# Tuning a minibinder against a MazF family transcriptional regulator

The target was a MazF family transcriptional regulator. Its binding site was a surface of β-strands and neighbouring loops, with hydrophobic side chains set among polar and charged ones. The binder was a helical miniprotein of 63 residues.

Target sequence: MGKARLTDFTGAEIRPGVVIAYPTRQGNVVRNSEAVVLETLSDRSTGRVVPMLKVKPTGRDSGFISRKTLAVQSVAAKHVVVIADTNQGESK

Starting binder sequence: HLREYFEWLFALVMRKYRSAKIAERIMNFLIEVFRDFGLSERSIEEGKRIGRELVDMVKRALQ

The two are predicted to dock like this:
Amino acid sequence: MGKARLTDFTGAEIRPGVVIAYPTRQGNVVRNSEAVVLETLSDRSTGRVVPMLKVKPTGRDSGFISRKTLAVQSVAAKHVVVIADTNQGESK
Amino acid sequence: HLREYFEWLFALVMRKYRSAKIAERIMNFLIEVFRDFGLSERSIEEGKRIGRELVDMVKRALQ
Repeated sequence: MGKARLTDFTGAEIRPGVVIAYPTRQGNVVRNSEAVVLETLSDRSTGRVVPMLKVKPTGRDSGFISRKTLAVQSVAAKHVVVIADTNQGESK
Repeated sequence: HLREYFEWLFALVMRKYRSAKIAERIMNFLIEVFRDFGLSERSIEEGKRIGRELVDMVKRALQ
């Protein structure tokens, strides 16, 4: 049994190479950061399978952009939204 | 500023879908993120208020 197909809450597929938005918190501020998915992972530390993503931030944020953290992040797949899951087929 | 975050995400998703069910799911998704991040009860309640307002706007626009 291989990895299950991952989607955001709208049904858009999440796979390596897709551009997504993931939320970040700094104090009482939440903002979306743009990132490219590098790989999909499973976190089993809680006794259930939690889909996770290893992502590379692009440096674009939807909110207060003042940091330059571009280090690879591990984020929960349930928290991301696909921005450009079909950029080869985007609107053209 | 919290409203701007919600509006941004609503616009992103509603551009691809035109469904009242999807609008409800956006709100539920955002509230779940707030809870998972441990935001205060006040922030969560404000998020619910904003989310409900945006869902209602979407429903009116779809009818």

In the starting design, the binder's first helix lay against target strand residues A21, V30, N32, V81 and I83. Its second helix covered target F9, P23 and H79 and formed salt bridges with target K78.

All structures were computed, and every effect on binding described here came from a calculated assessment of the interface rather than from an experiment. Each trial was built on, and compared with, the best design so far, called the baseline. Mutated positions always refer to the binder.

## Trial 1: K to R at position 16

Changing K to R at position 16 was predicted to be tolerated, with no real gain. The lysine, in the first helix, only grazed target A12, and the arginine made similarly faint contact with target V82. Exchanging one loosely engaged positive side chain for another apparently mattered little, and the starting design remained the baseline.

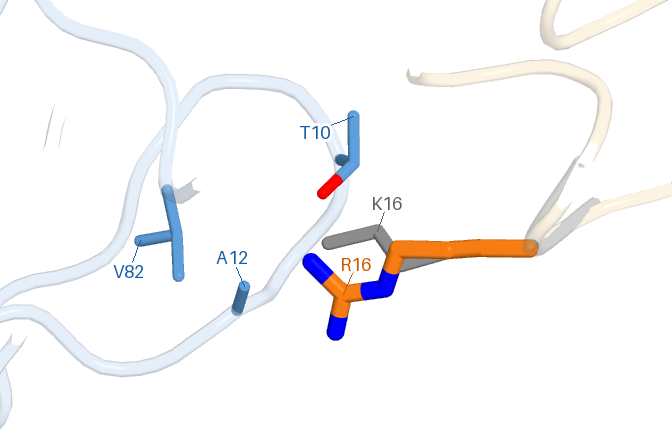
K to R at position 16, with the old side chain in gray, the new one in orange and target T10, A12 and V82 in blue. The close-ups each come from a single predicted structure, whose polar contacts are dashed; the text counts only contacts that most of the models share.

## Trial 2: Y to S at position 5

With Y to S at position 5, the modelled interface improved. The tyrosine had rested against target V30 and N32, whereas the serine formed hydrogen bonds to N32 and the backbone of V30. Nearby in the first helix, binder E4 gained contact with target F64, and binder W8 settled against target D61 and bonded to its backbone, although binder F29 lost touch with target V81.

A small polar side chain may have let the helix sit more snugly while satisfying polar groups on the strand. This design became the baseline.

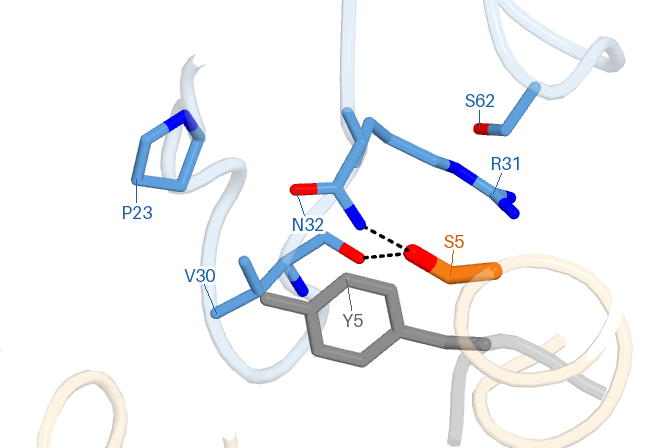
Y to S at position 5, beside target V30, R31, N32 and S62.

## Trial 3: F to V at position 29

The mutation F to V at position 29 was predicted to be damaging. From the second helix, the phenylalanine had spanned target F9, H79 and V80, but valine reached only F9. Several first-helix contacts also disappeared. The short, branched side chain probably could not bridge these target loops, and phenylalanine stayed.

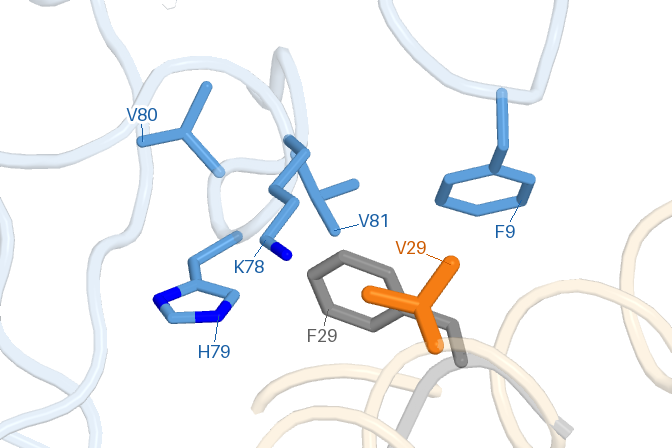
F to V at position 29, with target F9, H79, V80 and V81.

## Trial 4: F to H at position 29

Changing F to H at position 29 left the modelled interface about as good as before. Histidine kept the contacts with target F9 and H79, lost V80 and added a hydrogen bond to the backbone of H79. Set beside valine, this suggested that the position needed a side chain, perhaps a flat ring, large enough to reach H79. The baseline did not change.

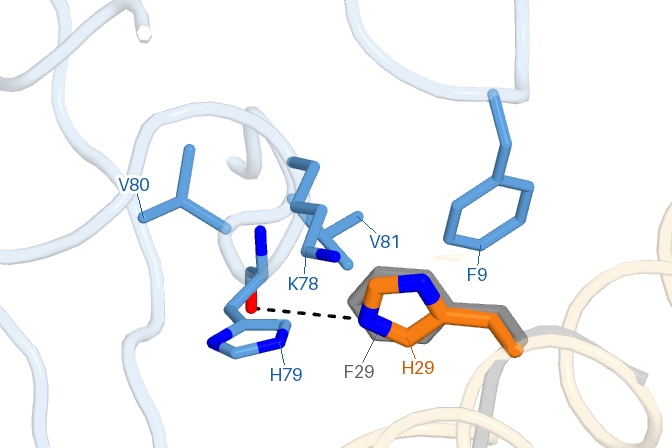
F to H at position 29, near target F9, K78, H79 and V80.

## Trial 5: L to Y at position 30

The modelled interface deteriorated with L to Y at position 30. The leucine, in the second helix, had scarcely reached target N32. Tyrosine lay against target V30 and N32, with hydrogen bonds to the V30 backbone and to N32.

Those were already the partners of binder S5, which now bonded to N32 through its backbone instead of its side chain. The bulky ring may have crowded an occupied site, so that its new contacts came at a cost. Leucine was retained.

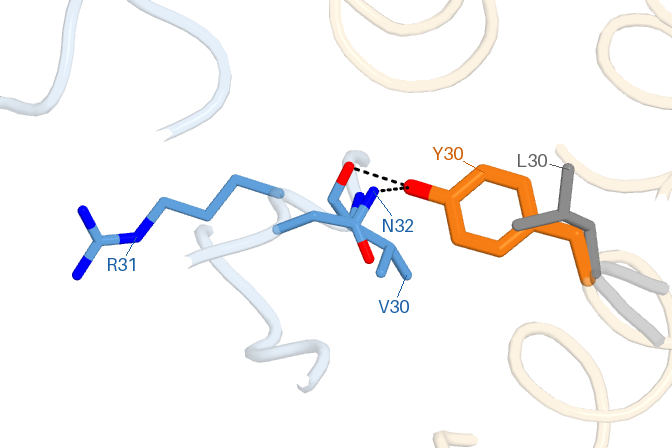
L to Y at position 30, facing target V30, R31 and N32.

## Trial 6: I to M at position 26

The mutation I to M at position 26 was predicted to be neutral. Both side chains reached from the second helix to target F9, so the longer, more flexible methionine found no new partner. Binder K16 lost its contact with target I83, at no evident cost. The mutation was not carried forward.

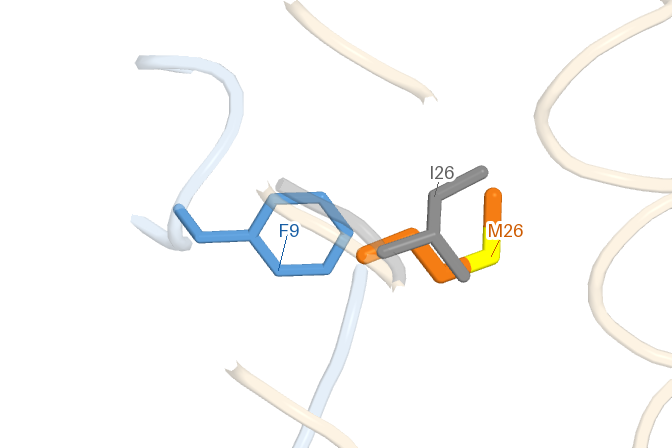
I to M at position 26, next to target F9.

## Trial 7: E to V at position 4

When E was changed to V at position 4, the modelled interface deteriorated. The glutamate had leaned on target F64, while valine merely brushed target S62, and the hydrogen bond from binder S5 to target N32 was lost. Although charged, glutamate has a carbon stem that can rest on an aromatic ring. Valine's shorter reach and poorer fit to a helix may both have counted against it, and E4 was kept.

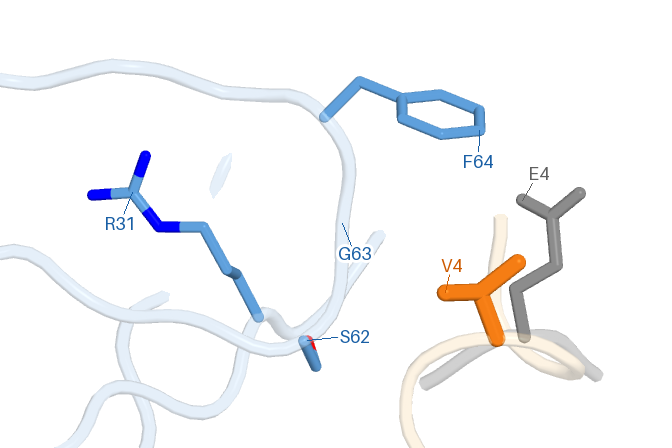
E to V at position 4, with target R31, S62, G63 and F64.

## Trial 8: H to D at position 1

Changing H to D at position 1 was predicted to be damaging. The backbone of this N-terminal histidine had formed a hydrogen bond with target R31. Aspartate lost that bond and only skimmed target V29. A negative charge might seem a natural match for the arginine, but no salt bridge appeared. The baseline kept its histidine.

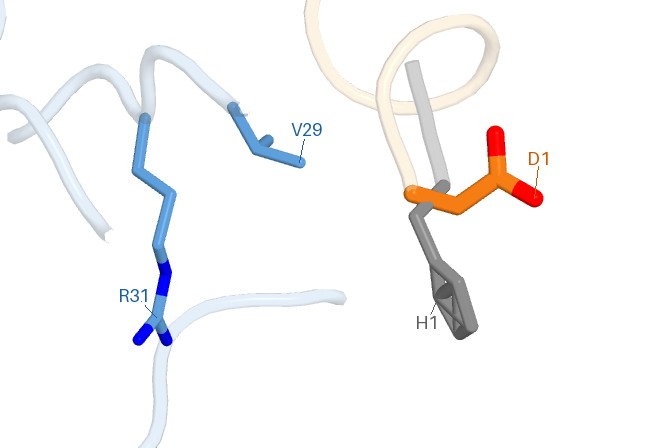
H to D at position 1, near target V29 and R31.

## Trial 9: S to Q at position 5 and D to L at position 36

Together, S to Q at position 5 and D to L at position 36 were predicted to be severely damaging. The binder could not be placed reliably on the target, so no new contacts could be assigned.

In the baseline, S5 had bonded to target V30 and N32, while D36 in the second helix had a salt bridge with target K78 and a hydrogen bond to target H79. Glutamine may have been too long for the first site, and a leucine side chain can make neither polar interaction at the second. The trial could not separate their effects, and both were dropped.

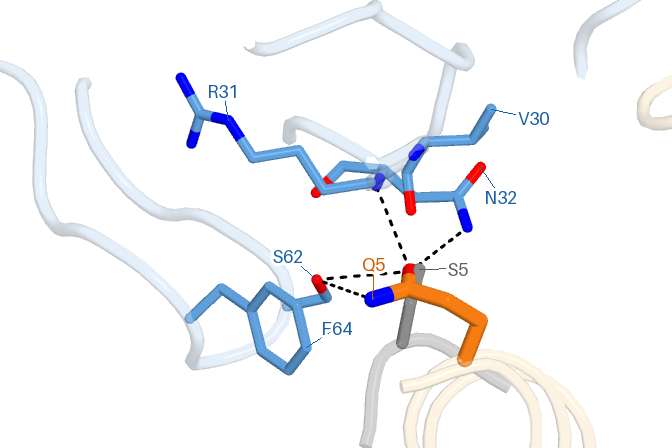
S to Q at position 5, with target V30, R31, N32, S62 and F64.

## Trial 10: L to K at position 12

The mutation L to K at position 12 was predicted to be advantageous. Both residues touched target I83 from the first helix, and the contacts did not explain the gain. Lysine can offer a hydrophobic stem with a positive tip, which might have suited the nearby target E34, though no salt bridge was seen. The new baseline carried S5 and K12.

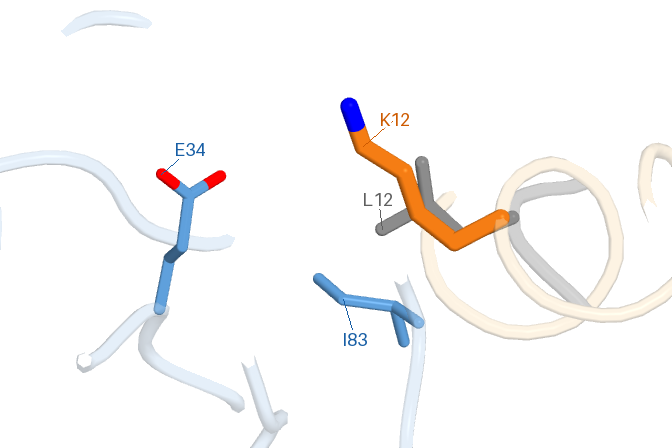
L to K at position 12, beside target E34 and I83.

## Trial 11: K to R at position 16 and I to T at position 26

Combining K to R at position 16 with I to T at position 26 improved the modelled interface. By now, binder K16 touched target I83 and formed a salt bridge with target D85. Arginine preserved these interactions and also reached target V82. Threonine, like isoleucine, sat against target F9.

Arginine alone had been neutral in the first trial, but in a different baseline that lacked the D85 bridge. The gain could therefore have come from either mutation or from their combination. Both entered the baseline.

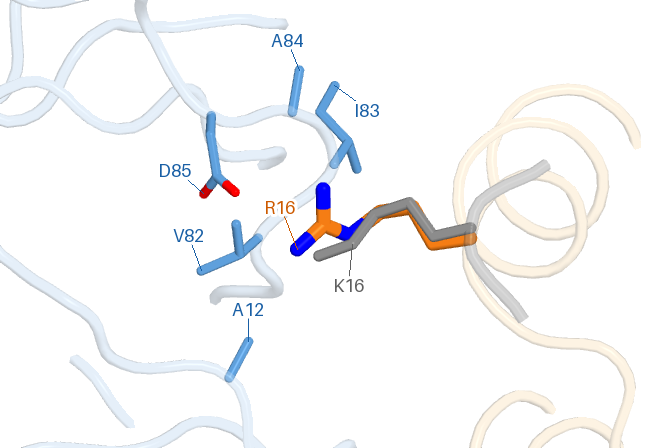
K to R at position 16, with target V82, I83, A84 and D85.

## Trial 12: F to M at position 34

Changing F to M at position 34 was predicted to be advantageous. The phenylalanine had pressed against target V30. Methionine hardly touched it, but its neighbour in the second helix, binder V33, now made that contact. Removing a rigid ring may have allowed a better local fit, even though the mutated residue itself did less at the interface. M34 was carried forward.

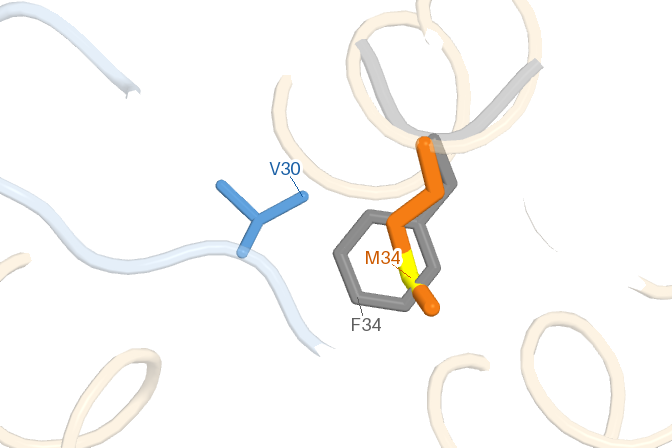
F to M at position 34, near target V30.

## Trial 13: L to I at position 39

The modelled interface held steady with L to I at position 39. In the loop after the second helix, leucine had touched target R25, N28, V29 and V30, and isoleucine kept all but V29. Hydrogen bonds from binder G38 to target R25 and from binder S43 to target N28 were lost. The remaining packing apparently sufficed, but with no gain, leucine stayed.

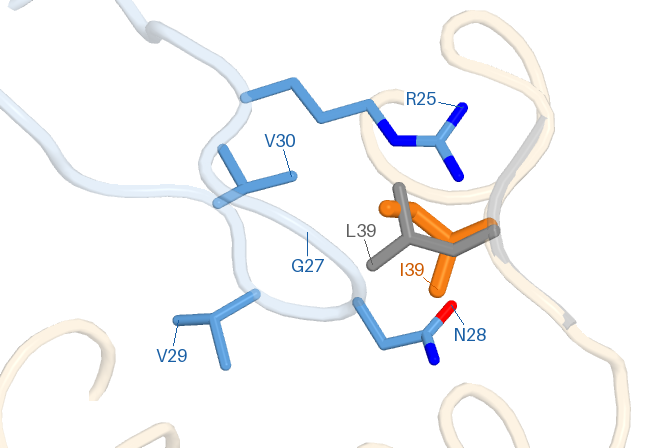
L to I at position 39, among target R25, N28, V29 and V30.

## Trial 14: F to H at position 29

Tried on the current baseline, F to H at position 29 was again predicted to be tolerated. This time histidine preserved the contacts with target F9, H79 and V80 while adding the hydrogen bond to the H79 backbone. That bond may only have repaid the cost of taking a polar ring out of water. Phenylalanine remained in place.

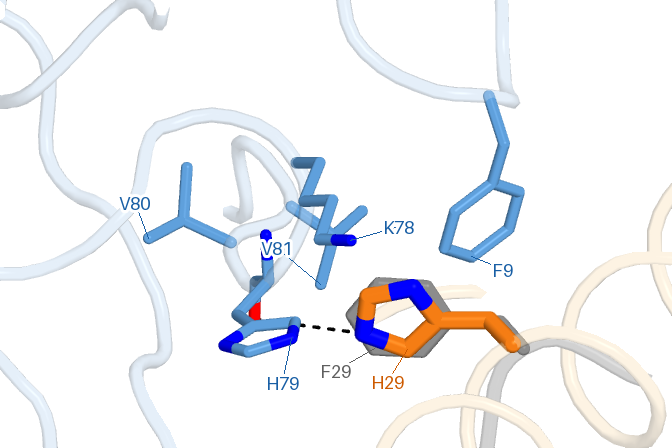
F to H at position 29, alongside target F9, H79, V80 and V81.

## Trial 15: D to P at position 36

With D to P at position 36, the modelled interface deteriorated sharply. Aspartate's salt bridge to target K78 and hydrogen bond to target H79 vanished, and proline made no lasting contact. Far from the mutation, binder H1, L2 and S5 lost interactions with target R31, V29 and V30, respectively.

Proline lacks both the charge and the backbone NH of aspartate, so it may have disturbed the helix and shifted the binder as well. New contacts, including a salt bridge from binder K12 to target E34, did not compensate, and D36 was kept.

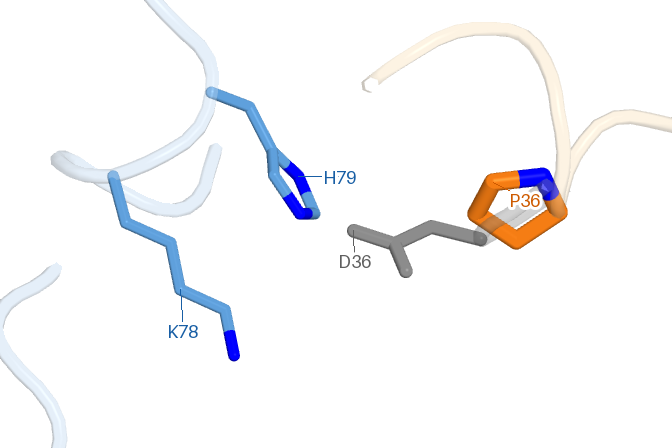
D to P at position 36, facing target K78 and H79.

## Trial 16: V to F at position 13

The mutation V to F at position 13 was predicted to be strongly damaging. Valine, in the first helix, had touched target V81, and phenylalanine extended to target F9 and T10 as well. Along the second helix, however, binder T26, F29 and V33 lost their respective contacts with target F9, V80 and V30. The large ring probably acted as a wedge that displaced the neighbouring helix. Valine stayed.

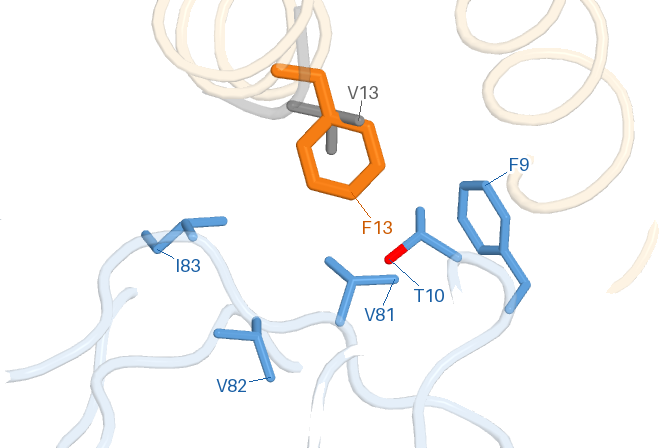
V to F at position 13, with target F9, T10, V81 and I83.

## Trial 17: W to F at position 8

Changing W to F at position 8 was predicted to be tolerated. The smaller ring still reached from the first helix to target N32, D61 and S62, but gave up A21, E34 and the hydrogen bond to the D61 backbone. Meanwhile, binder K12 formed a salt bridge with target E34, and binder F37 met target V30. These gains may have balanced the losses, and the baseline kept tryptophan.

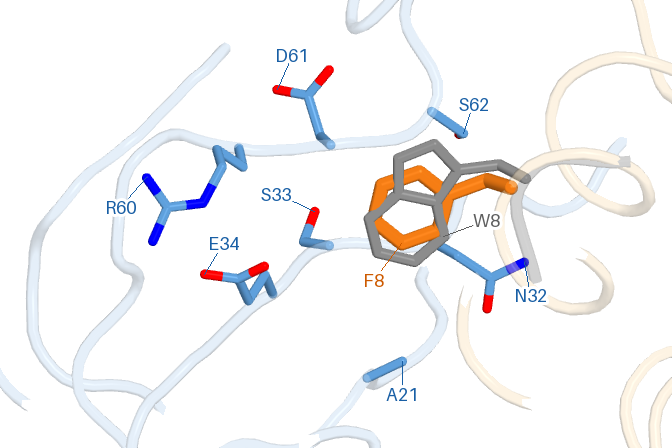
W to F at position 8, among target A21, N32, E34, D61 and S62.

## Trial 18: H to Y at position 1

The modelled interface deteriorated after the mutation H to Y at position 1. Both residues lay against target R31 and F64 and bonded to R31 through their backbone, so the contacts offered no explanation. Histidine, now preferred over both aspartate and tyrosine, was retained.

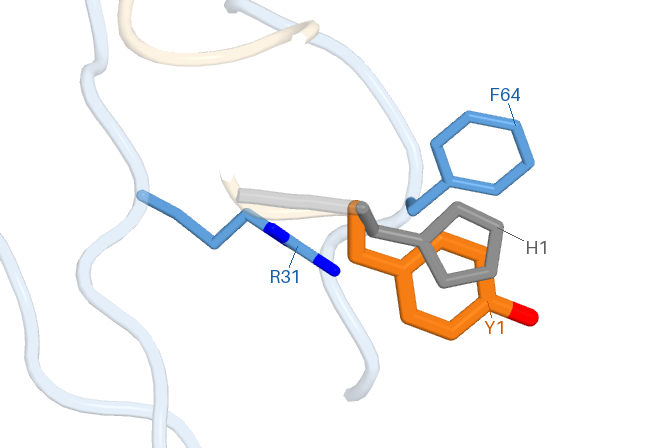
H to Y at position 1, beside target R31 and F64.

## The resulting design

The best design overall was the baseline established in trial 12. It carried Y to S at position 5, L to K at position 12, K to R at position 16, I to T at position 26 and F to M at position 34. Its interface was modelled with confidence and was predicted to be far better than that of the starting design.

Final binder sequence: HLRESFEWLFAKVMRRYRSAKIAERTMNFLIEVMRDFGLSERSIEEGKRIGRELVDMVKRALQ

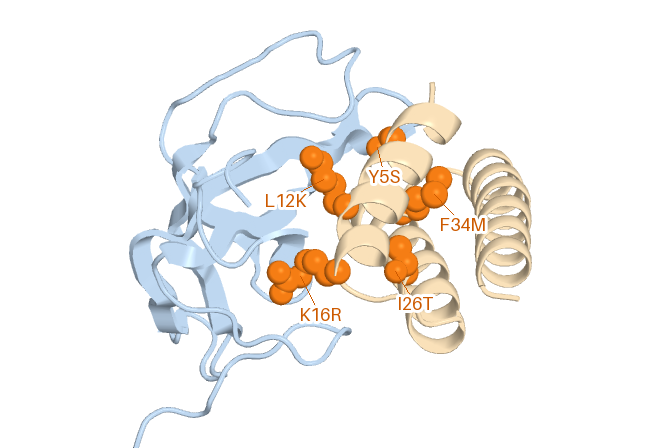
The whole final complex, with the target in pale blue, the binder in pale orange and the side chains that differ from the start as orange spheres.

## What this target wants from a binder

Along the binder's first helix, the predictions favored a small hydrogen-bonding residue at position 5, facing target V30 and N32, and an aromatic ring at position 8, by target D61. Aliphatic residues at positions 9 and 13 covered target V81. Long, positive side chains suited positions 12 and 16, where they rested on target I83 and the latter paired with target D85. Near target R31 and F64, binder H1 and E4 outperformed the replacements tried.

Along the second helix, the predictions favored phenylalanine or histidine at position 29 to span target F9 and H79, methionine over phenylalanine at position 34, and aspartate at position 36 for target K78 and H79. Position 26 accepted several side chains against target F9. Binder V33, F37 and a branched hydrophobic residue at position 39 covered the stretch from target P23 to V30, although positions 33 and 37, like 9, were never varied.

The predictions argued against bulky rings at positions 13 and 30, a short side chain at position 29, proline at position 36, and the pairing of glutamine at position 5 with leucine at position 36. Overall, they favored side chains that fitted alongside their neighbours over larger ones that gained contacts at those neighbours' expense.